The target was a TlpA family protein disulfide reductase from Bacteroidota, or possibly one domain of it: MKNLFLMLLAASLFVSCGDKVSSKERQQSSVEVEDNQSNYALDVYNFEGFESFLSRKDDKTYVINFWATWCAPCIKELPYFEIVNKKYSGNNVEVILVSLDFPKQYEKKLIPFIEKKKLESKVIALDDPKMNDWIPKIDEDWSGAIPATIIYNKDKSQFYERSFNLEELENELKQFITL

The starting binder was a nanobody of 126 residues: EVQLQASGGGLVQAGGSLRLSCAASGRIDDEAIRAWFRQAPGKEREFVTAIIWLTGLPSYTDSVKGRFTISRDNAKNTVYLEMNSLKPEDTAVYYCATFTEDDYGFLTGSSDYIYWGQGTQVTVSS

Folding the sequences together gives this model.
Amino acid sequence: MKNLFLMLLAASLFVSCGDKVSSKERQQSSVEVEDNQSNYALDVYNFEGFESFLSRKDDKTYVINFWATWCAPCIKELPYFEIVNKKYSGNNVEVILVSLDFPKQYEKKLIPFIEKKKLESKVIALDDPKMNDWIPKIDEDWSGAIPATIIYNKDKSQFYERSFNLEELENELKQFITL
Amino acid sequence: EVQLQASGGGLVQAGGSLRLSCAASGRIDDEAIRAWFRQAPGKEREFVTAIIWLTGLPSYTDSVKGRFTISRDNAKNTVYLEMNSLKPEDTAVYYCATFTEDDYGFLTGSSDYIYWGQGTQVTVSS
């Protein structure tokens, strides 16, 4: 009876030291920062799977941007796509950021970049090494250089092999939407 | 350790052309980024262009797009910068650099590169 009572008191003391247990759970939550990294699920497509993003016939206007973490002019313009995605969501605009980073860079660079910059636009990756095959299918005149952007709706589509400032991006987008 | 050697700079009239070369000695991963940066007098070093070695996929800053072309020669382990329609604003020291896949960071500025070549001066007279 004395040994059982001491074991129950020791169990109660461990439970009543909830600050210690909370500190351990908080440290385990801090150690599980990697779960926060794994909570960002990156969707990866080959070109066949990606093609559906280029041909939607709903009432949305899509802004498809090809970028990578190694592309300085791509990184410079990303805030403008984030602004457009938020500002024009009420006009059925959806920005999709299509990463051309290599798969080896997803965990080291791409996912940390997405989380650090708190990108709110949809990010997908296009992983298809047959670039000479699929680049012309996006636009016959595309050199393959990034940044590159497609703006389209059910009625029309335009390809841009260039970067944008905010005003330039908004001016092009307004050709596709009803304000 | 990788050594980068940039060459091909010089003095040229506005509207002229130059070809810069950056030869690498030592092993660089096929997925490495090879890049050109430039630094004008009194300015910070700025990104000009980059290429993925494996695929040849390039990127250009807006001020050079359509005038400059980056390319690679696998056999010589060399990247080139073909510079056409040169402007006085292109006057700078041009640096080649490479980033390896083992580096953690973002290629938004010069701090993301591990290996730098010595610069080569390009001077465009009006």
């Amino acid at each position: 009876m004395k040994n059982l009572f001491l074991m129950l008191l020791a169990a109660s003391l461990f439970v009543s030291c909830g600050d210690k247990v909370s500190s351990k759970e908080r440290q385990q939550s801090s150690v599980e920062v990697e779960d926060n990294q794994s909570n960002y699920a990156l969707d990866v497509y080959n070109f066949e799977g990606f093609e559906s993003f280029l041909s939607r016939k709903d009432d949305k206007t899509y802004v498809i941007n090809f970028w990578a973490t190694w592309c300085a002019p791509c990184i410079k313009e990303l805030p403008y796509f984030e602004i457009v995605n938020k500002k024009y969501s009420g006009n059925n605009v959806e920005v999709i950021l299509v990463s051309l980073d290599f798969p080896k860079q997803y965990e080291k660079k791409l996912i940390p970049f997405i989380e650090k910059k708190k990108l709110e636009s949809k990010v997908i990756a296009l992983d298809d090494p047959k670039m000479n095959d699929w680049i012309p299918k996006i636009d016959e005149d595309w050199s393959g250089a990034i940044p590159a952007t497609i703006i389209y709706n059910k009625d029309k589509s335009q390809f841009y092999e260039r970067s944008f400032n905010l005003e330039e991006l908004e001016n092009e987008l307004k050709q596709f939407i009803t304000l | 350790e990788v050594q980068l050697q940039a060459s091909g700079g010089g003095l040229v009239q506005a509207g002229g052309s130059l070809r810069l070369s950056c030869a690498a000695s030592g092993r660089i991963d096929d997925e490495a980024i090879r890049a050109w940066f430039r630094q004008a007098p009194g300015k910070e070093r700025e990104f000009v262009t980059a290429i993925i070695w494996l695929t040849g996929l390039p990127s250009y800053t807006d001020s050079v797009k359509g005038r400059f072309t980056i390319s690679r020669d696998n056999a010589k382990n060399t990247v080139y910068l073909e510079m056409n329609s040169l402007k006085p604003e292109d006057t700078a020291v041009y640096y080649c650099a490479t980033f390896t896949e083992d580096d953690y960071g973002f290629l938004t500025g010069s701090s993301d590169y591990i290996y730098w070549g010595q610069g080569t001066q390009v001077t465009v007279s009006s």

The site centred on the target's Trp70 and the neighbouring Cys71, Ala72 and Pro73. Around them lay a loop bearing Phe102 and several lysines, a helix bearing Met131, and a loop running from Gly144 to Pro147. The nanobody's CDR2 lay across Trp70 and formed hydrogen bonds to the backbone of the target's Ile146. CDR1 reached toward the target's Phe102, while CDR3 and several framework residues met the edges of the site.

Residues are numbered sequentially along each chain, without an antibody numbering scheme. All structures and outcomes here were computed predictions, and real binding may differ. Each design added one binder mutation to the baseline, meaning the best design up to that point.

## Design 1: Leu107→Gly

Predicted binding after Leu107→Gly was on par with that of the starting design. In CDR3, the leucine had rested against the target's Trp70, whereas glycine only grazed Trp70 and Ala72. Losing a whole hydrophobic side chain at no evident cost suggested that this contact contributed little. The baseline stayed as it was.

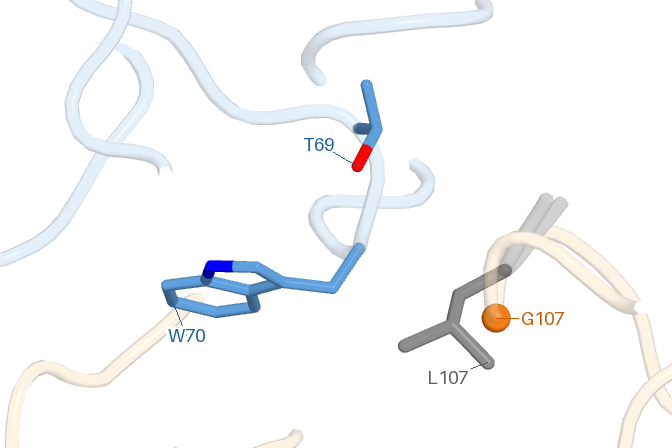
Leu107→Gly beside the target's Thr69 and Trp70, with the old side chain in gray, the new one in orange and target residues in blue. Each close-up shows one of several predicted models, with close polar atoms joined by dashes; the description keeps to bonds found in a majority of the models.

## Design 2: Tyr104→Thr

With Tyr104→Thr, binding was expected to increase relative to the baseline. This CDR3 tyrosine had only brushed the target's Lys108, and threonine made similarly faint contact with Lys109. Such marginal contacts did not explain the gain, although a smaller side chain may have suited the loop's conformation. Thr104 was carried forward.

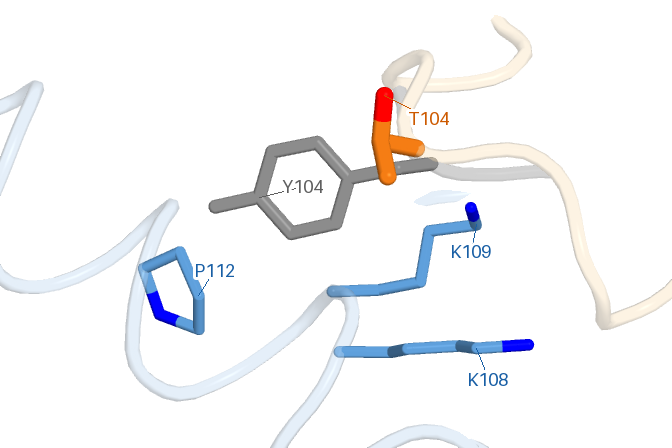
Tyr104→Thr near the target's Lys108, Lys109 and Pro112.

## Design 3: Glu31→Pro

Glu31→Pro sent predicted binding down. The CDR1 glutamate had lain against the target's Phe102 and Lys104 and formed a salt bridge with the lysine, but proline kept no steady contact. The pose shifted, separating the binder's Leu54 from Phe102 and its Leu57 from Trp70. Either the lost charge or proline's rigid backbone could have been responsible. Glu31 was retained.

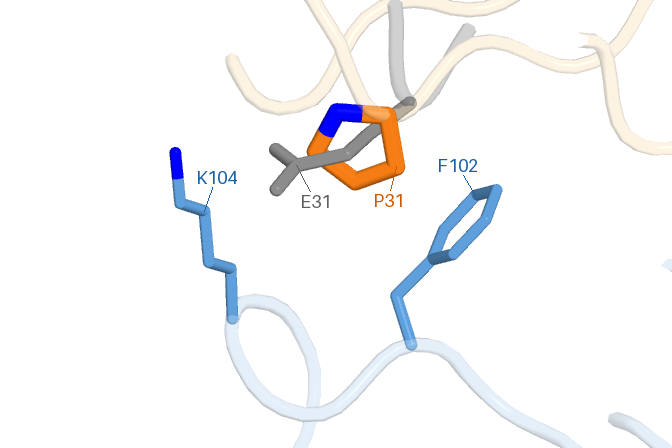
Glu31→Pro with the target's Phe102 and Lys104.

## Design 4: Thr55→Gly

The next mutation was Thr55→Gly in CDR2, and the predicted result was no real change. Threonine had sat against the target's Phe102 and Met131, which glycine hardly reached. The binder's Glu31 and Leu54 also lost contact with Phe102, and its Leu57 traded Trp70 for Ile135. This part of the interface seemed able to absorb some rearrangement. The mutation was not kept.

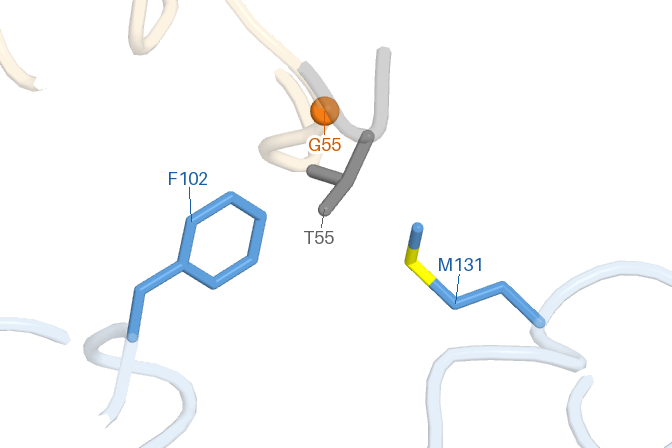
Thr55→Gly with the target's Phe102 and Met131.

## Design 5: Tyr113→Arg

The effect of Tyr113→Arg was a large drop in modelled binding. The CDR3 tyrosine had made only glancing contact with the target's Trp70, yet with arginine the binder could not be placed reliably. So small a contact could hardly account for the loss. The aromatic ring may have supported the binder's own loop, or a positive charge may have been unwelcome here. Tyr113 stayed.

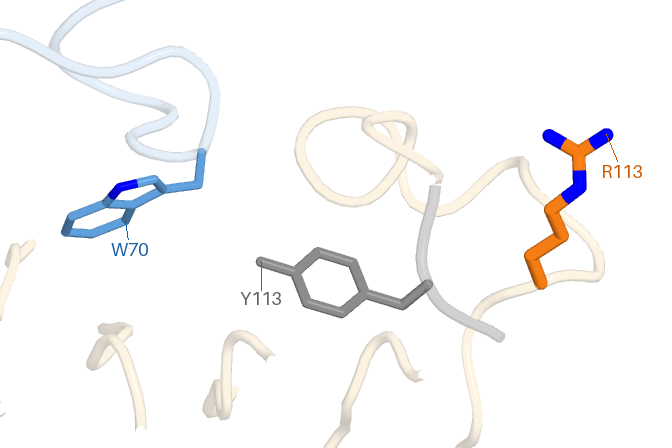
Tyr113→Arg near the target's Trp70, with the variant laid onto the earlier design's pose.

## Design 6: Thr108→Val

For Thr108→Val, the predicted verdict was neutral. Valine has nearly the shape of threonine, with a methyl in place of the hydroxyl, and both residues nestled against the target's Ala72 and Ile75. This CDR3 position apparently neither needed the hydroxyl nor profited from a more hydrophobic surface. The baseline was unchanged.

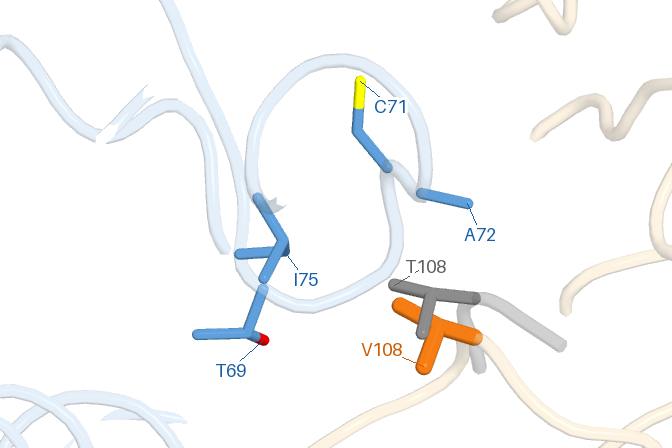
Thr108→Val with the target's Thr69, Cys71, Ala72 and Ile75.

## Design 7: Glu101→Tyr

After Glu101→Tyr, computed binding was about the same as the baseline's. The CDR3 glutamate had shared a hydrogen bond, involving backbone, with the target's Lys108, while tyrosine leaned on the target's Gln105 instead. One peripheral contact seemed to have replaced another of similar value, and Glu101 remained in place.

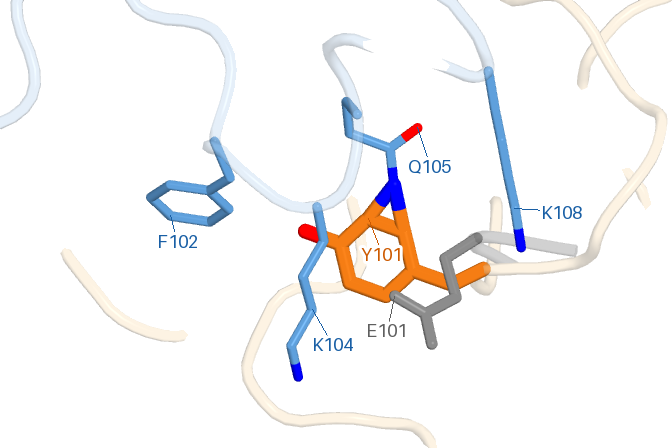
Glu101→Tyr among the target's Phe102, Lys104, Gln105 and Lys108.

## Design 8: Leu57→Asn

Once Leu57→Asn was introduced, binding was expected to fall far below the baseline. The CDR2 leucine had occupied a largely hydrophobic patch formed by the target's Trp70, Leu100, Met131 and Gly144. The asparagine variant had no dependable pose. Asparagine is close to leucine in size, so the likely problem was burying a polar amide with few hydrogen-bonding partners. Leu57 was kept.

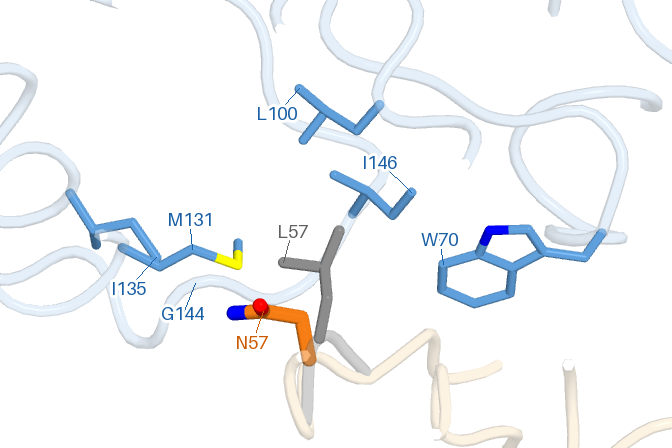
Leu57→Asn, laid onto the earlier design's pose, among the target's Trp70, Leu100, Met131 and Gly144.

## Design 9: Thr108→Gly

With Thr108→Gly, predicted binding stayed put. Glycine gave up threonine's contacts with the target's Ala72 and Ile75 and made no lasting ones of its own. Elsewhere, the binder's Leu57 came away from Trp70 and its Tyr60 from Ala145. Together with the valine result, this suggested that the side chain at 108 was dispensable in this baseline, which again stood.

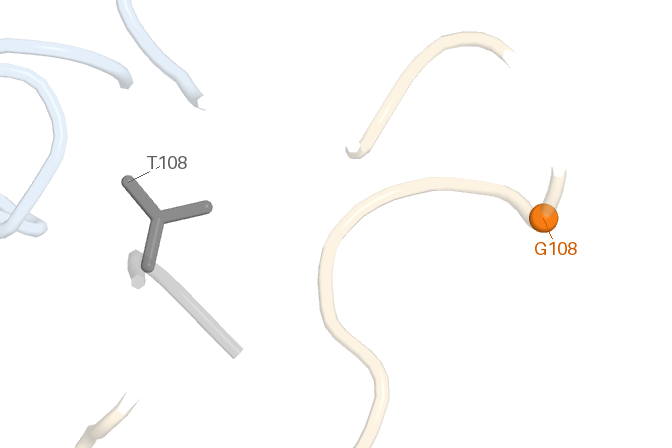
Thr108→Gly, with the old binder laid onto the new pose and no target residue near enough to draw.

## Design 10: Thr108→Asp

The same position was changed by Thr108→Asp, and the computed outcome was essentially no change. Aspartate lost the threonine's packing against the target's Ala72 and Ile75, merely skimming Ile75 and Lys117. Meanwhile, the binder's Glu101 gained a salt bridge to the target's Lys104. Tolerance of valine, glycine and now a charge pointed to a permissive edge of the interface. Thr108 was retained.

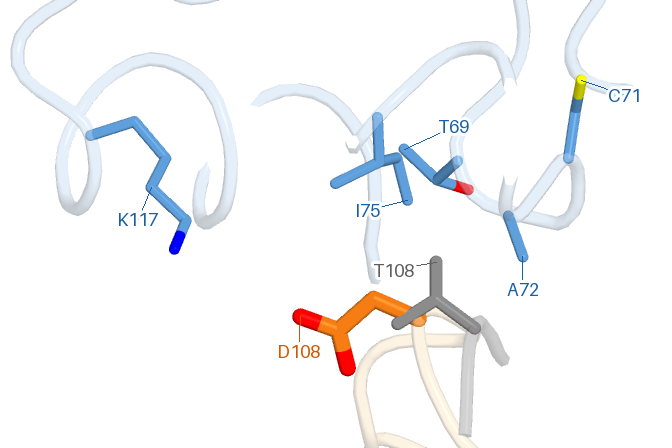
Thr108→Asp near the target's Ala72, Ile75 and Lys117.

## Design 11: Ser59→Ile

Ser59→Ile sharply reduced predicted engagement with the target. The CDR2 serine had fitted against the target's Trp70, Cys71 and Ile146 and formed a hydrogen bond to the Ile146 backbone. With isoleucine, no trustworthy pose emerged. Its side chain could not make that bond and was probably too bulky for the space, though this one mutation could not separate the two effects. Ser59 stayed.

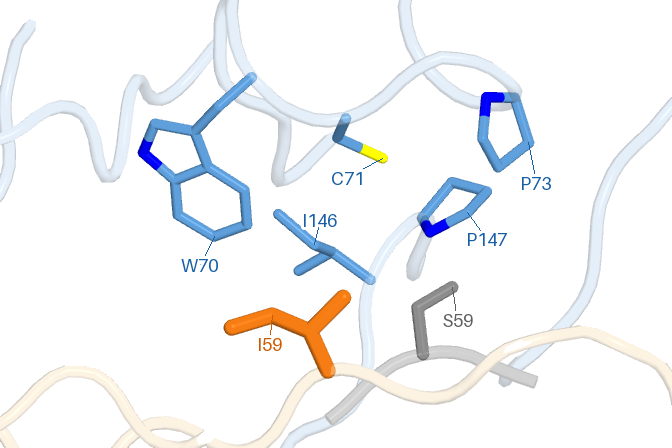
Ser59→Ile among the target's Trp70, Cys71, Pro73, Ile146 and Pro147.

## Design 12: Ile52→Asn

Ile52→Asn came out as a large predicted gain. In the baseline, this CDR2 isoleucine had touched the target's Trp70, whereas asparagine lay against both Trp70 and Phe102. The binder's Ile33 also gained Phe102 and its Phe106 gained Pro112, while its Leu57 and Ser59 lost Trp70. A flat, compact amide may have fitted beside the two aromatic rings more easily than a branched hydrocarbon. This design became the baseline.

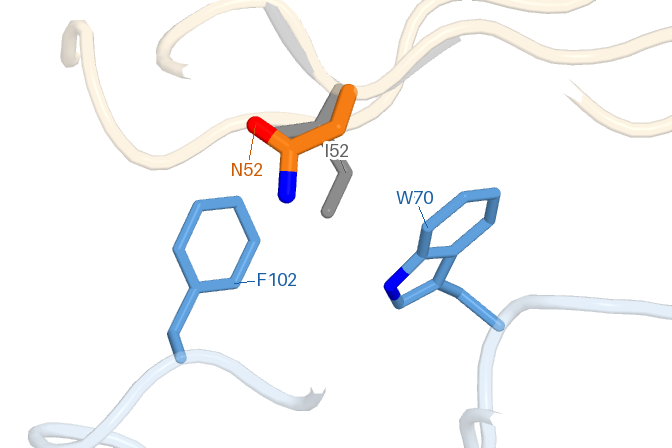
Ile52→Asn with the target's Trp70 and Phe102, the old binder laid onto the new pose.

## Design 13: Leu57→Phe

Modelled binding after Leu57→Phe was worse than that of the new baseline. Leucine now contacted the target's Met131 and Gly144, and phenylalanine extended this to Trp70, Leu100, Trp134 and Ile135. The wider reach did not translate into a better design, perhaps because the rigid ring crowded the patch. Taken with the asparagine result, this suggested a preference for a hydrophobic side chain of moderate size. Leu57 was kept.

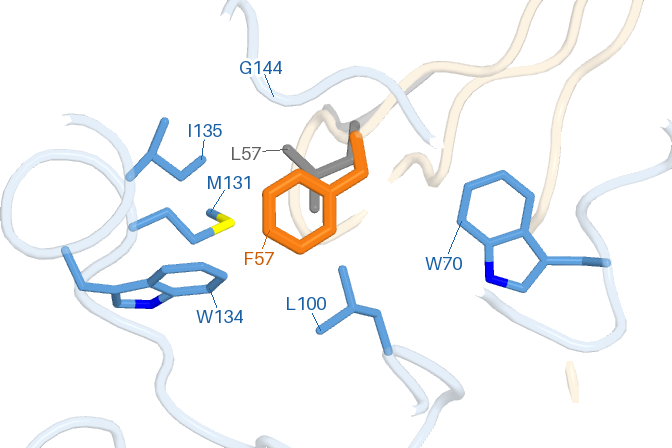
Leu57→Phe among the target's Trp70, Leu100, Met131, Trp134, Ile135 and Gly144.

## Design 14: Leu107→Gly

When Leu107→Gly was made again, now alongside Thr104 and Asn52, binding was expected to increase. Leucine had only grazed the target's Lys109, and glycine only grazed Trp70, but the pose shifted. The binder's Gly105 gained a backbone hydrogen bond with Lys109, and its Phe106 moved from the target's Pro112 and Lys116 to Thr69 and Lys109.

Glycine's flexibility may have let CDR3 settle differently. Because the same mutation had been neutral in the starting design, its value appeared to depend on one or both earlier changes. Gly107 was carried forward.

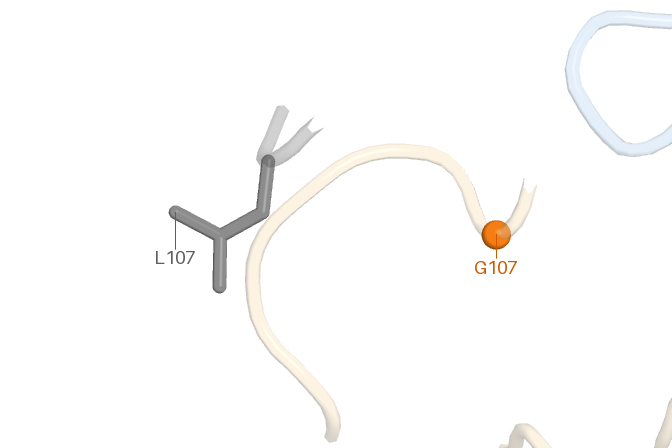
Leu107→Gly, with the old binder laid onto the new pose and no target residue within drawing range.

## Design 15: Asn52→Asp

Asn52→Asp left predicted binding where it was. Aspartate, nearly identical in shape, kept asparagine's contacts with the target's Trp70 and Phe102. The binder's Ser59 regained Trp70, and its Thr108 exchanged Trp70 for a hydrogen bond to the Thr69 backbone. Its Glu101 and Phe106 lost Gln105 and Thr69, respectively. A compact polar group seemed to matter more at 52 than its charge. Asn52 remained.

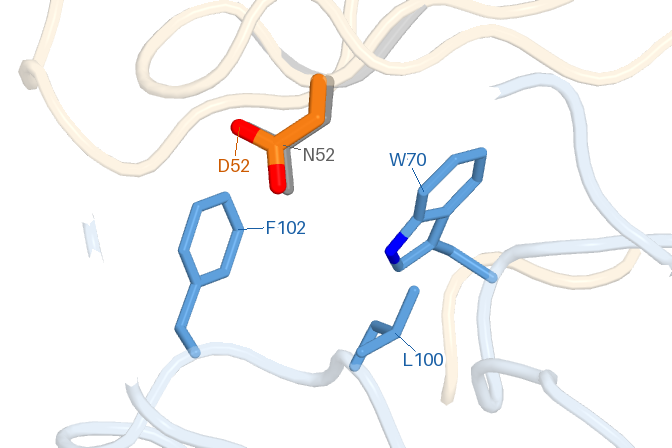
Asn52→Asp with the target's Trp70, Leu100 and Phe102.

## Design 16: Phe106→Thr

Another CDR3 mutation, Phe106→Thr, brought no appreciable change in computed binding. The ring had spanned the target's Thr69, Lys109 and Phe113, of which threonine kept only Thr69. The binder's Phe47 also lost Pro73, and its Thr108 lost Ile75. The contacts did not explain why these losses were tolerated, but the ring appeared to be optional. The baseline was unchanged.

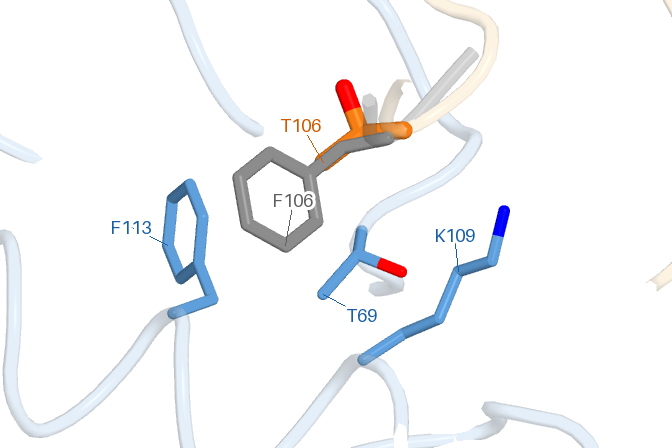
Phe106→Thr with the target's Thr69, Lys109 and Phe113.

## Design 17: Phe99→Ser

Phe99→Ser lowered predicted binding relative to the baseline. This CDR3 phenylalanine had pressed against the target's Lys109, whose long hydrocarbon stem can pair well with a ring, while serine made no stable contact. The binder's Ile33 lost Phe102 and its Glu101 lost Gln105, although its Thr55 gained Phe102. The ring may therefore have helped position its neighbours as well. Phe99 was retained.

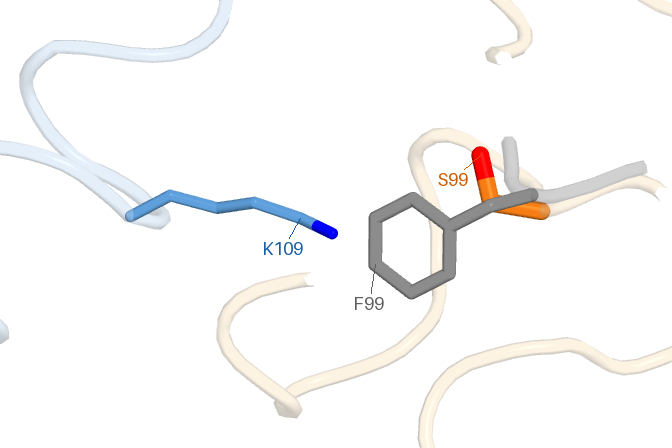
Phe99→Ser beside the target's Lys109.

## What the predictions favored

The best design overall was design 14, which combined Tyr104→Thr, Ile52→Asn and Leu107→Gly. It had a confidently modelled interface and was predicted to bind far better than the starting nanobody.

Its sequence was: EVQLQASGGGLVQAGGSLRLSCAASGRIDDEAIRAWFRQAPGKEREFVTAINWLTGLPSYTDSVKGRFTISRDNAKNTVYLEMNSLKPEDTAVYYCATFTEDDTGFGTGSSDYIYWGQGTQVTVSS

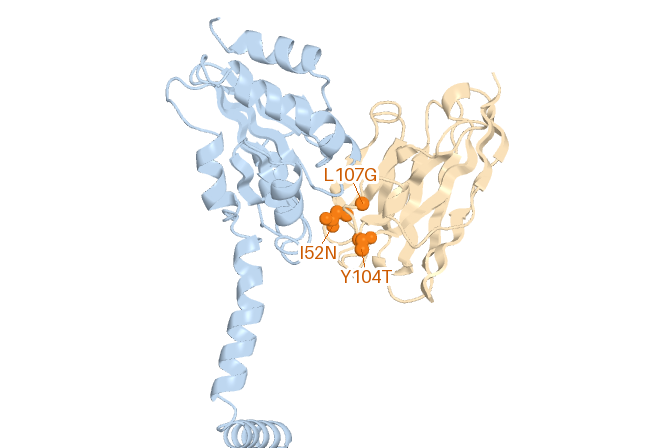
The whole final complex, with the target in pale blue, the binder in pale orange and the side chains that differ from the start as orange spheres.

The predictions placed CDR2 at the heart of the interface. They favored a compact polar residue at binder position 52, either Asn or Asp, against the target's Trp70 and Phe102. They preferred a moderately sized hydrophobic leucine at 57, near the target's Gly144, and a small serine at 59, hydrogen bonded to the backbone of the target's Ile146. The binder's Pro58 also bonded to that backbone, and its framework residues Asp62 and Lys65 paired with the target's Ser163 and Glu161, but these three positions were never varied.

Outside CDR2, the predictions favored keeping the binder's Glu31 beside the target's Phe102 and Lys104, its Phe99 against Lys109, and its Tyr113 despite little direct contact. Small residues suited CDR3 positions 104 and 107, the latter only in the later baseline. Binder positions 55, 101, 106 and 108 tolerated the substitutions tried without benefiting from them.

The changes most strongly disfavored by the predictions were a polar amide at binder position 57, a bulky branched residue at 59 and arginine at 113. Proline at 31, phenylalanine at 57 and serine at 99 were also best avoided.